Variants of a minibinder against an actinomycete allene oxide cyclase barrel-like domain-containing protein

Target sequence, possibly one domain of the protein: MADAAFAKLLFLEAKRIQDPDGADEVLVGRGDGGTFEKVRMREGDVFDFDERFVPFVNQAPIDVVLHEVNEVTDQVSFIGGAKIIPSEVGLGERTQAIGALSLSLYELTYKVL

Starting 88-residue binder: QSKRRASKEVVFAFKSFLEQVNIGLKIIGGEAGEAARAYEEARARFKEMMKTRPTSEMEDELESIKKKLKRIYQRAVEAYEEKRRRAQ

In silico complex, binder last:
């Protein structure tokens, strides 16, 4: 295969949230500061990106990062991230866990075309 | 304050989406004609709104524009990727 041109974002699943009786306000973005979505997620929720195509730039990784917004203070804290790399082209749907060191755990599903 | 931050985040997400589309359209090239026109229309409307409206009044229209552009852009990307598969 030639260079990968696009990744397709599929799903973000909330496997565990900090307060299981509440919800996280999640900023889904790029490591470079761009934002894909802001999503309210309860444990077990699945956010559907509706097959969002994200282009690779110079074959650099697409760095998908999650932050949580505190509903009371508006403080933003880092949950974790996943790197989507061009060499994953042709491997089908891939899943990465995000937030292994936090009280929140998410799973990102995507595909590199 | 939370409401104003959420509206600002919607505007930033829309701006980020336009940037991603622009990069993707450069990859697609000549087969992106309809998507390129839709992108320029969305960009022009966004610029006009930024000059004339507070961010709290932009959210619904930005979401509508984003959905329309996304659909057209997705079709263009899919056509491009299909063409690439056939060329292999």
């Amino acid at each position: 295969m030639a260079d990968a041109a696009f990744a397709k974002l599929l799903f973000l699943e909330a496997k565990r949230i900090q307060d299981p009786d509440g919800a996280d306000e999640v900023l889904v973005g790029r490591g470079d500061g761009g934002t894909f979505e802001k999503v309210r997620m309860r444990e077990g929720d699945v956010f559907d990106f509706d097959e969002r195509f994200v282009p690779f730039v110079n074959q650099a990784p697409i760095d998908v990062v999650l932050h949580e917004v505190n509903e009371v203070t508006d403080q933003v804290s880092f949950i974790g991230g996943a790197k989507i790399i061009p060499s994953e082209v042709g491997l089908g749907e891939r899943t990465q866990a995000i937030g292994a060191l936090s009280l929140s755990l998410y799973e990102l599903t995507y595909k590199v075309l | 304050q939370s409401k104003r931050r959420a509206s600002k985040e919607v505007v930033f997400a829309f701006k980020s989406f336009l940037e991603q589309v622009n990069i993707g359209l450069k990859i697609i090239g000549g087969e992106a004609g309809e998507a390129a026109r839709a992108y320029e229309e969305a960009r022009a409307r966004f610029k006009e709104m930024m000059k004339t409206r507070p961010t709290s009044e932009m959210e619904d229209e930005l979401e509508s524009i984003k959905k329309k552009l996304k659909r057209i852009y997705q079709r263009a990307v899919e056509a491009y990727e299909e063409k690439r598969r056939r060329a292999q």

The site lies on target strands and their adjoining loops. Target Phe6, Phe53, Pro55 and Leu113 offer a nonpolar surface, while Arg30, Glu37, Lys38, Asp50, Glu51 and Arg52 supply charge. The binder meets the site with helices 1 and 3.

All structures and binding effects here are computed and would need confirming by experiment. Each trial edits the best design so far, called the parent, and only improvements are carried forward.

1. The p.Phe17Tyr + p.Gly24Val variant is predicted to bind far less strongly than the parent. In the parent's helix 1, Phe17 grazes target Arg52, and Gly24 lies just within reach of target Phe6 and Pro55. The variant cannot be placed reliably. A branched side chain in place of glycine may crowd the helix, but the added tyrosine hydroxyl could also contribute.

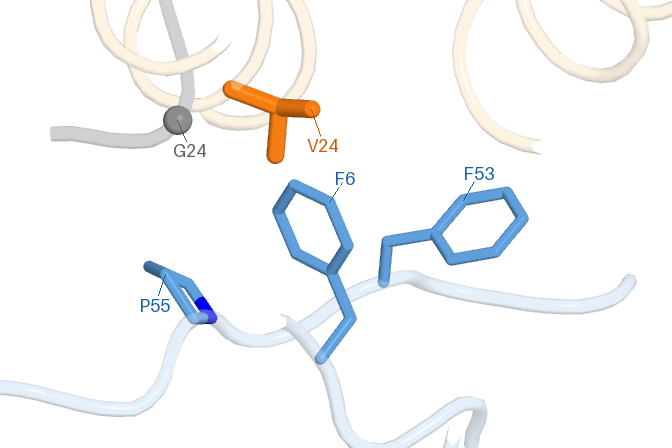
The p.Gly24Val edit, with the old residue in gray, the new in orange, and target Phe6, Phe53 and Pro55 in blue. Throughout, dashed lines are the polar contacts of just the one model drawn; a bond that most other predictions lack is treated as absent in the text.

2. Modelling suggests that p.Glu9Val + p.Tyr73Ile greatly hinders recognition of the target. Binder Glu9, on helix 1, forms a salt bridge with target Lys38, while binder Tyr73, on helix 3, lightly touches target Phe6, Phe53 and Pro55. The edits remove both a charge and an aromatic ring, and no dependable complex emerges to show which loss matters more.

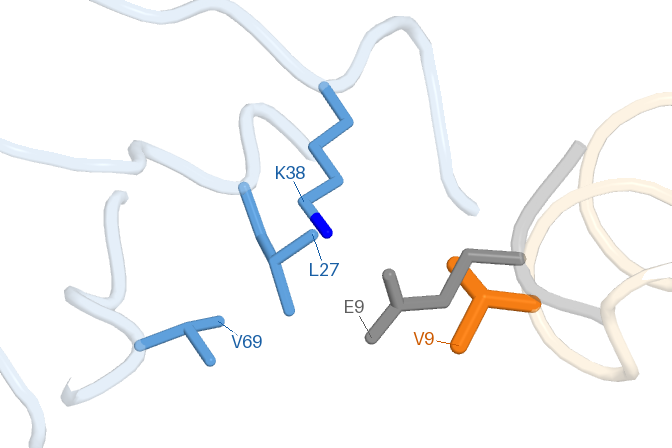
The p.Glu9Val edit laid onto the parent's pose, beside target Leu27, Lys38 and Val69.

3. With p.Glu9Asp, the binder is expected to hold the target more tightly. Binder Asp9 keeps the salt bridge to target Lys38 and now also packs against it, and binder Ser16 gains packing on target Thr35. An acid shorter by one methylene may let helix 1 settle closer without giving up the charge pair. This variant becomes the parent.

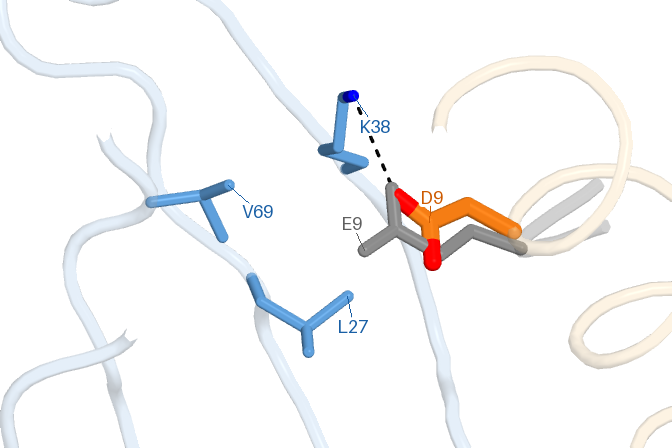
The p.Glu9Asp edit beside target Leu27, Lys38 and Val69.

4. Following p.Tyr73Phe, the modelled complex is far less stable. Binder Tyr73 makes only glancing contact with target Phe6, Phe53 and Pro55, yet removing its hydroxyl leaves the binder's placement uncertain. The hydroxyl therefore appears important, although the parent's contacts do not explain why.

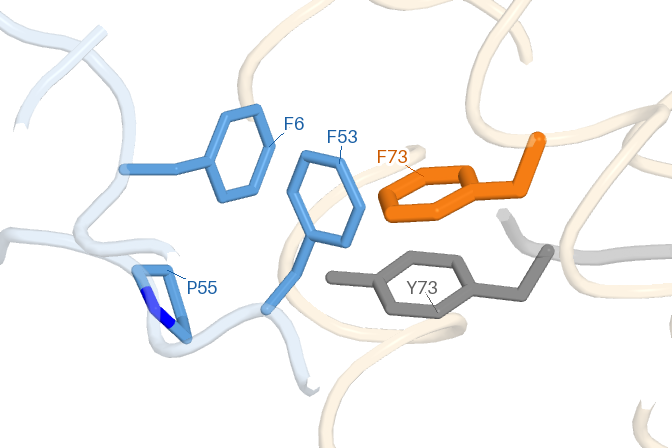
The p.Tyr73Phe edit with target Phe6, Phe53 and Pro55.

5. The binder with p.Glu81Tyr is predicted to bind far less avidly than the parent. Binder Glu81, late in helix 3, rests against target Phe6 and Leu113. Tyrosine packs against both and against target Ala5, and hydrogen-bonds to their backbones. Elsewhere, however, binder Ala13 and Ser16 lose their packing on target Thr35, as does binder Tyr80 on target Phe6. Accommodating the large ring may cost more across the interface than it gains locally.

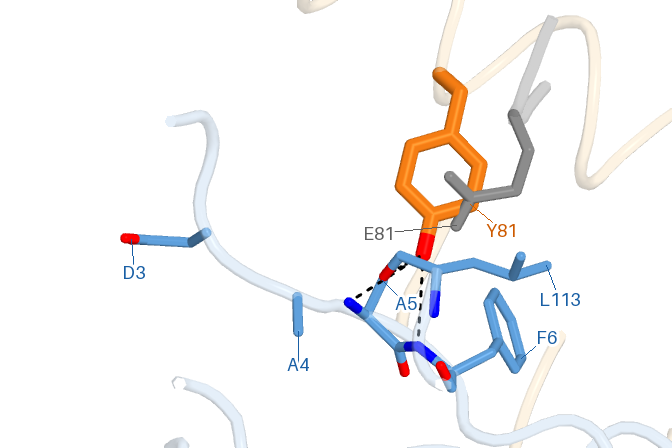
The p.Glu81Tyr edit with target Ala5, Phe6 and Leu113.

6. The pair p.Glu19Met + p.Ile28Val sharply weakens predicted binding. On helix 1, binder Glu19 has no persistent target partner, whereas binder Ile28 lies against target Phe6. The variant has no well-defined binding position. Trimming isoleucine may loosen the nonpolar fit, though an indirect effect of losing the glutamate is also possible.

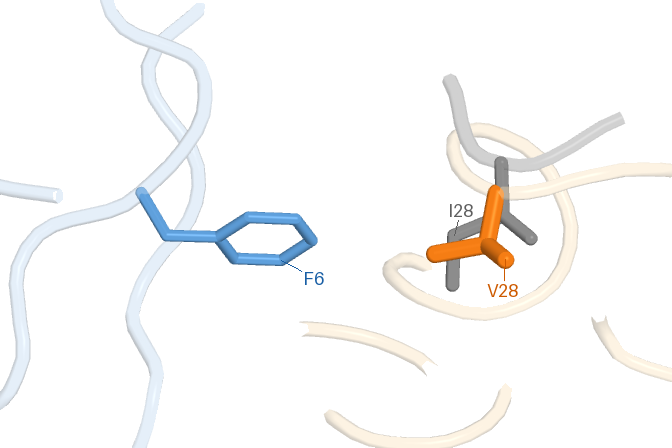
The p.Ile28Val edit beside target Phe6.

7. The p.Phe12Asn + p.Gln20Asp variant is computed to bind far more strongly than the parent. In helix 1, Gln20 packs against target Phe36 and hydrogen-bonds to target Arg52; Asp20 instead forms salt bridges with target Arg30 and Arg52 and meets target Pro55. Binder Phe12 covers target Gly33, Gly34 and Thr35, whereas Asn12 only brushes Thr35. Binder Phe17 gains packing on target Arg52, and binder Ser16 loses its packing on target Thr35. Pairing a carboxylate with the arginines plausibly drives the gain, but neither edit is tested alone. Both are carried forward.

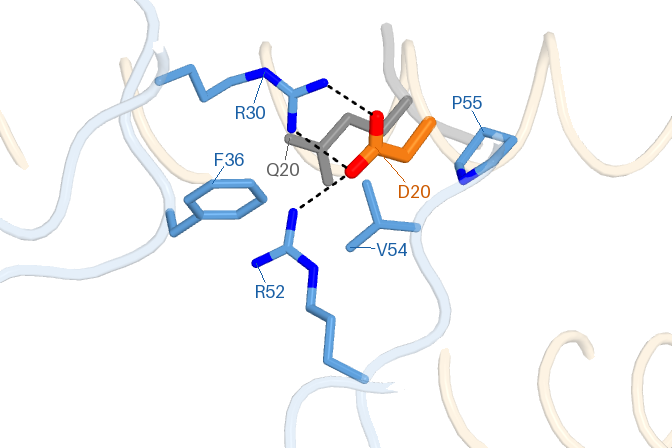
The p.Gln20Asp edit with target Arg30, Phe36, Arg52 and Pro55.

8. Modelling indicates that p.Asp20Pro + p.Gly24Glu severely impairs recognition. No reliable arrangement is found. Proline cannot make the salt bridges of binder Asp20 to target Arg30 and Arg52, and it tends to disrupt helices. Glutamate at binder position 24 would also bring bulk and charge toward nonpolar target Phe6 and Pro55. Either change could account for the loss.

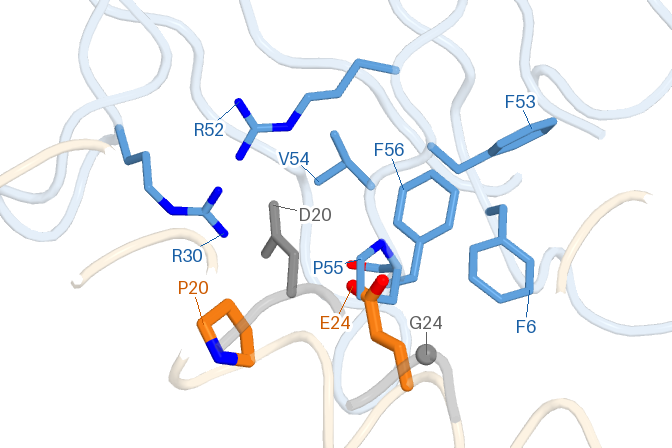
The p.Asp20Pro + p.Gly24Glu edits laid onto the parent's pose, with target Phe6, Arg30, Arg52 and Pro55.

9. With p.Asp20Ile + p.Ile27Leu, the binder is expected to hold the target far more loosely. The salt bridges to target Arg30 and Arg52 disappear, and binder Ile20 merely skims target Phe53 and Pro55. Binder Ile27, also on helix 1, packs against target Phe6 and Pro55, but Leu27 hardly reaches Pro55. The binder shifts, and its Ala13 and Phe17 lose their packing. Lost charge pairing and altered side-chain shape may both contribute.

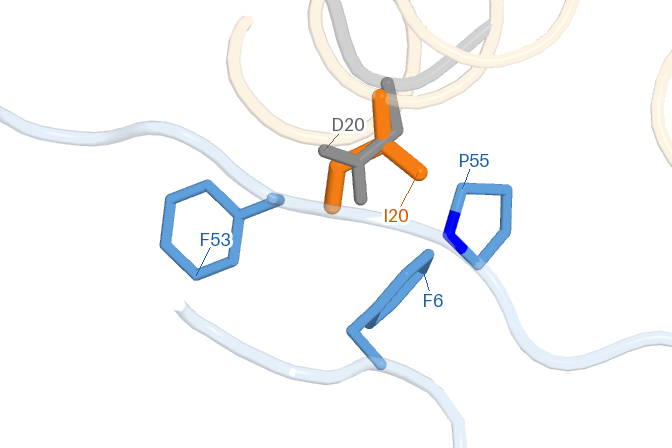
The p.Asp20Ile edit, with the parent laid onto the variant's pose, near target Phe6, Phe53 and Pro55.

10. Following p.Asp20Glu + p.Gly24Val, the computed complex is much less stable. Binder Glu20 keeps the salt bridge to target Arg52, loses that to Arg30, and packs on target Val54 instead of Pro55. Binder Val24 sits against target Phe6 and Pro55, while binder Phe17 loses its packing on target Arg52. The longer acid may fit the arginines poorly, or valine may prop the helix away despite its added contacts.

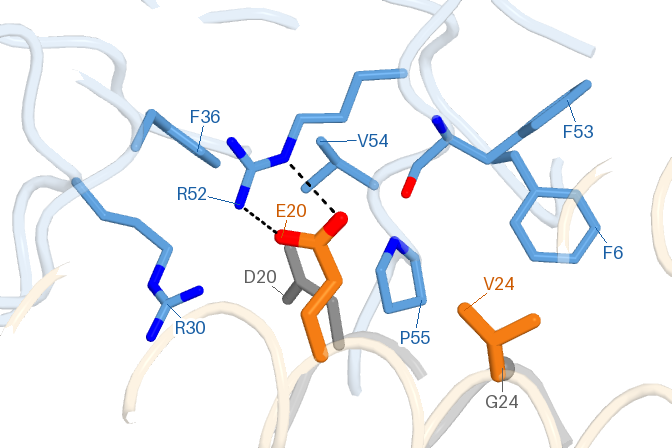
The p.Asp20Glu + p.Gly24Val edits with target Phe6, Arg30, Arg52, Val54 and Pro55.

11. The binder with p.Lys70Met is predicted to bind about as avidly as the parent. On helix 3, Lys70 forms a salt bridge with target Asp50 and hydrogen-bonds to the backbone of target Phe49 and Asp50. Methionine gives these up and lies along target Arg52. The polar contacts may bring little net benefit, since forming them means displacing water. The parent keeps lysine.

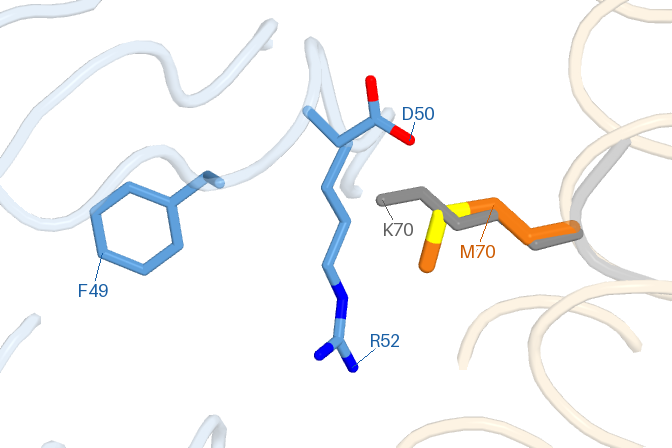
The p.Lys70Met edit with target Phe49, Asp50 and Arg52.

12. The pair p.Ser2Val + p.Glu81Arg leaves predicted binding essentially unchanged. Ser2, in the binder's N-terminal loop, has marginal contact with target Glu71 and Asp74, and Val2 has no lasting partner. Binder Arg81 retains packing on target Leu113 but not Phe6, and binder Arg84 loses its hydrogen bond to the backbone of target Asp3. The tolerated reversal suggests that charge matters little at position 81. Neither edit is kept.

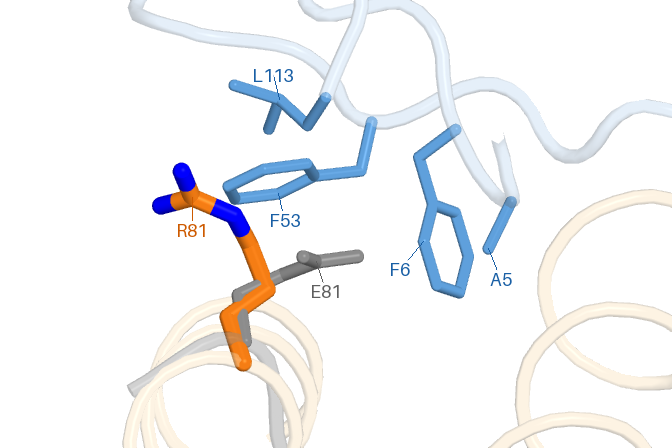
The p.Glu81Arg edit with target Ala5, Phe6, Phe53 and Leu113.

13. The p.Ala13His + p.Val77Leu variant is computed to bind far less strongly than the parent. Ala13 on helix 1 fits against target Thr35, and Val77 on helix 3 against target Phe6 and Phe53. Both edits enlarge a side chain already in contact, so crowding is plausible, but the modelled placement is too uncertain to locate it.

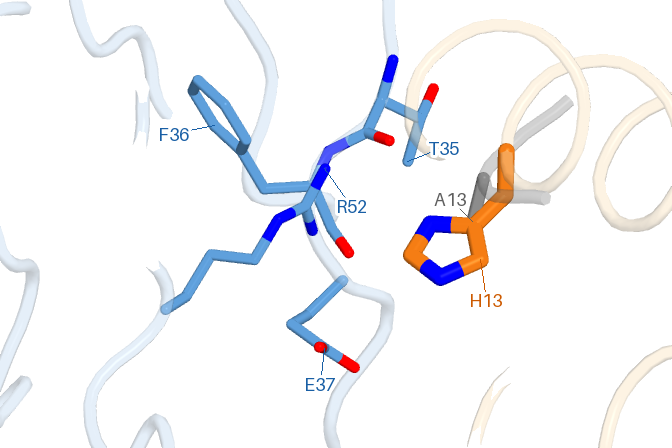
The p.Ala13His edit with target Thr35, Phe36, Glu37 and Arg52.

14. Modelling suggests that p.Asp20Gln + p.Val77Lys strongly hinders recognition. Binder Gln20 packs on target Arg52 but cannot form salt bridges. Binder Lys77 stays on target Phe53, leaves Phe6, and hydrogen-bonds to the backbone of target Asp50 and Glu51. The binder moves, bringing its Ile27 and Ile28 onto target Phe53 and separating its Asp9 from target Lys38. The new contacts apparently cannot make up for those lost.

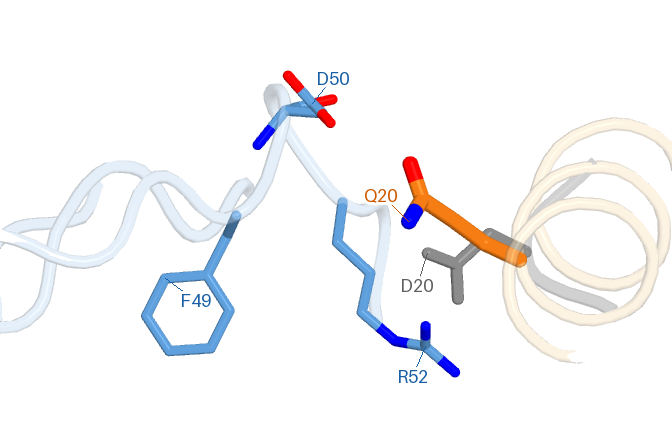
The p.Asp20Gln edit, with the parent laid onto the variant's pose, near target Phe49, Asp50 and Arg52.

15. With p.Gln74Lys + p.Glu81Leu, the binder is expected to hold the target more tightly. On helix 3, Gln74 hydrogen-bonds to the backbone of target Asp50 and Glu51; Lys74 forms salt bridges with their side chains and still packs on target Phe53. Binder Leu81 keeps contact with target Leu113 and exchanges Phe6 for Phe53. Binder Tyr73 also gains a hydrogen bond to the backbone of target Phe53. A base suits the acidic loop and leucine suits the nonpolar surface, so either may help. Both edits enter the parent.

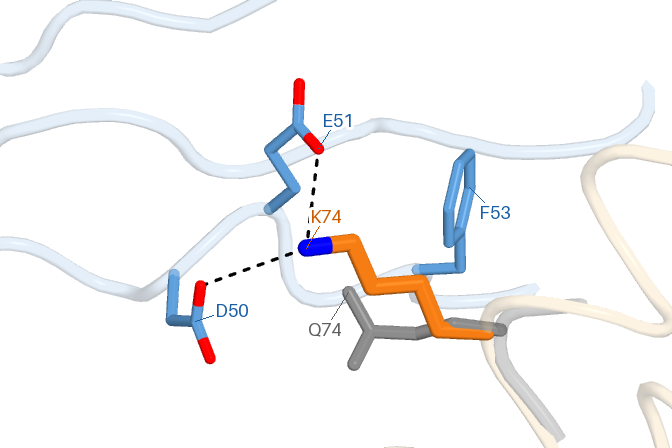
The p.Gln74Lys edit with target Asp50, Glu51 and Phe53.

16. Following p.Ile27Val + p.Lys74Asn, the modelled complex is about equally stable. Binder Val27 retains target Phe6 but loses Pro55. Binder Asn74 hydrogen-bonds to the backbone of target Glu51 and packs on target Phe53. The salt bridges from binder positions 70 and 74 vanish, as does packing of binder Leu81 on target Phe53. Charge pairing with this loop thus seems dispensable, unless the edits offset each other. The parent is retained.

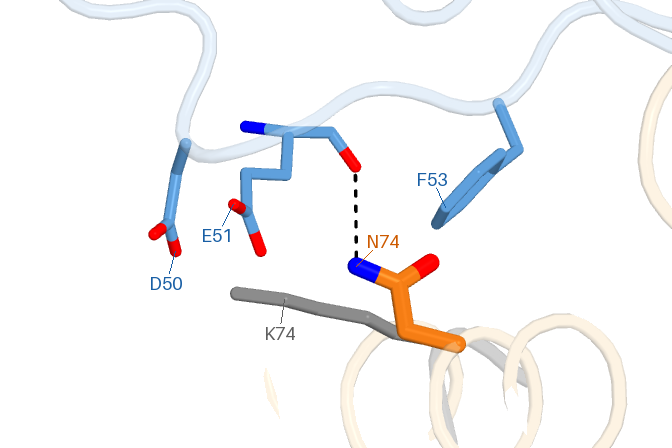
The p.Lys74Asn edit with target Asp50, Glu51 and Phe53.

17. The binder with p.Phe17Ile is predicted to bind about as avidly as the parent. Either side chain rests against target Arg52, suggesting that an aromatic ring is unnecessary here. Among other small exchanges, binder Ser16 gains hydrogen bonds to target Arg30 and Arg52, while binder Ala13 loses its packing on target Thr35. The edit is not kept.

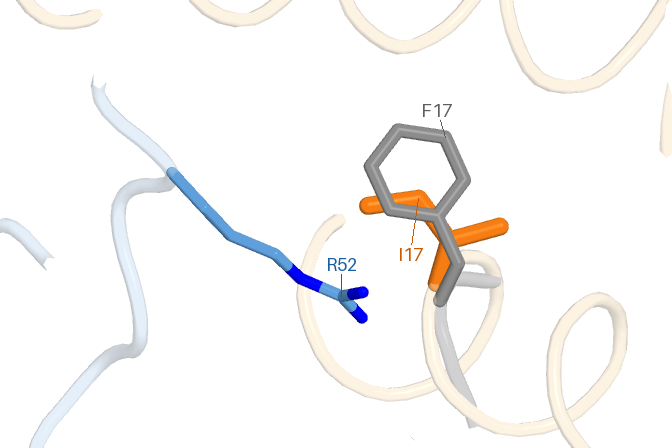
The p.Phe17Ile edit beside target Arg52.

18. The pair p.Val77Met + p.Arg84Val weakens predicted binding. Binder Met77 still meets target Phe6 and Phe53, but Val84, further along helix 3, loses arginine's hydrogen bond to the backbone of target Asp3. Binder Tyr73 loses its hydrogen bond to target Phe53, and binder Lys70 and Glu78 lose packing. The longer methionine may displace its neighbours, although the change at position 84 could equally be responsible.

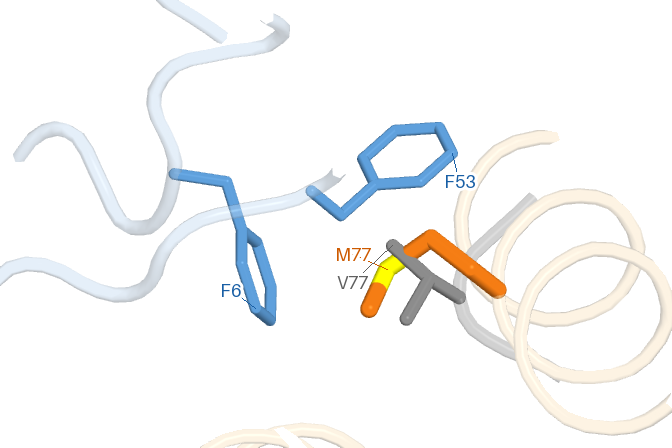
The p.Val77Met edit with target Phe6 and Phe53.

The best design is that of trial 15, carrying p.Glu9Asp + p.Phe12Asn + p.Gln20Asp + p.Gln74Lys + p.Glu81Leu. It has a confidently modelled interface and is predicted to bind far more strongly than the start.

Its sequence: QSKRRASKDVVNAFKSFLEDVNIGLKIIGGEAGEAARAYEEARARFKEMMKTRPTSEMEDELESIKKKLKRIYKRAVEAYLEKRRRAQ

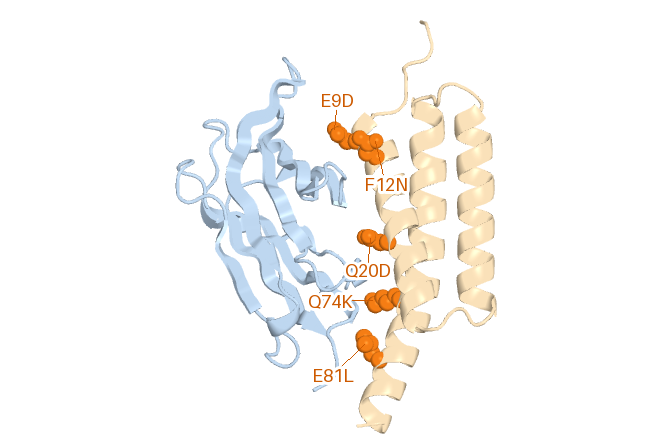
The final complex, with the target in pale blue, the binder in pale orange, and side chains that differ from the start as orange spheres.

The predictions favor short acids on binder helix 1: Asp9 facing target Lys38, and Asp20 pairing with target Arg30 and Arg52. Only Asp9 is shown to help on its own, but every paired edit that replaces Asp20 fares far worse. They also favor aliphatic side chains at binder positions 27, 28, 77 and 81, covering target Phe6, Phe53, Pro55 and Leu113, together with binder Tyr73 and its hydroxyl. Binder Lys70 and Lys74 complement the target's acidic loop, though neutral replacements are tolerated, as is isoleucine at binder position 17.

The predictions disfavor phenylalanine at binder position 73 and tyrosine at 81. On the weaker evidence of paired edits, they also argue against enlarging binder Ala13, Gly24 or Val77, or shortening binder Ile28.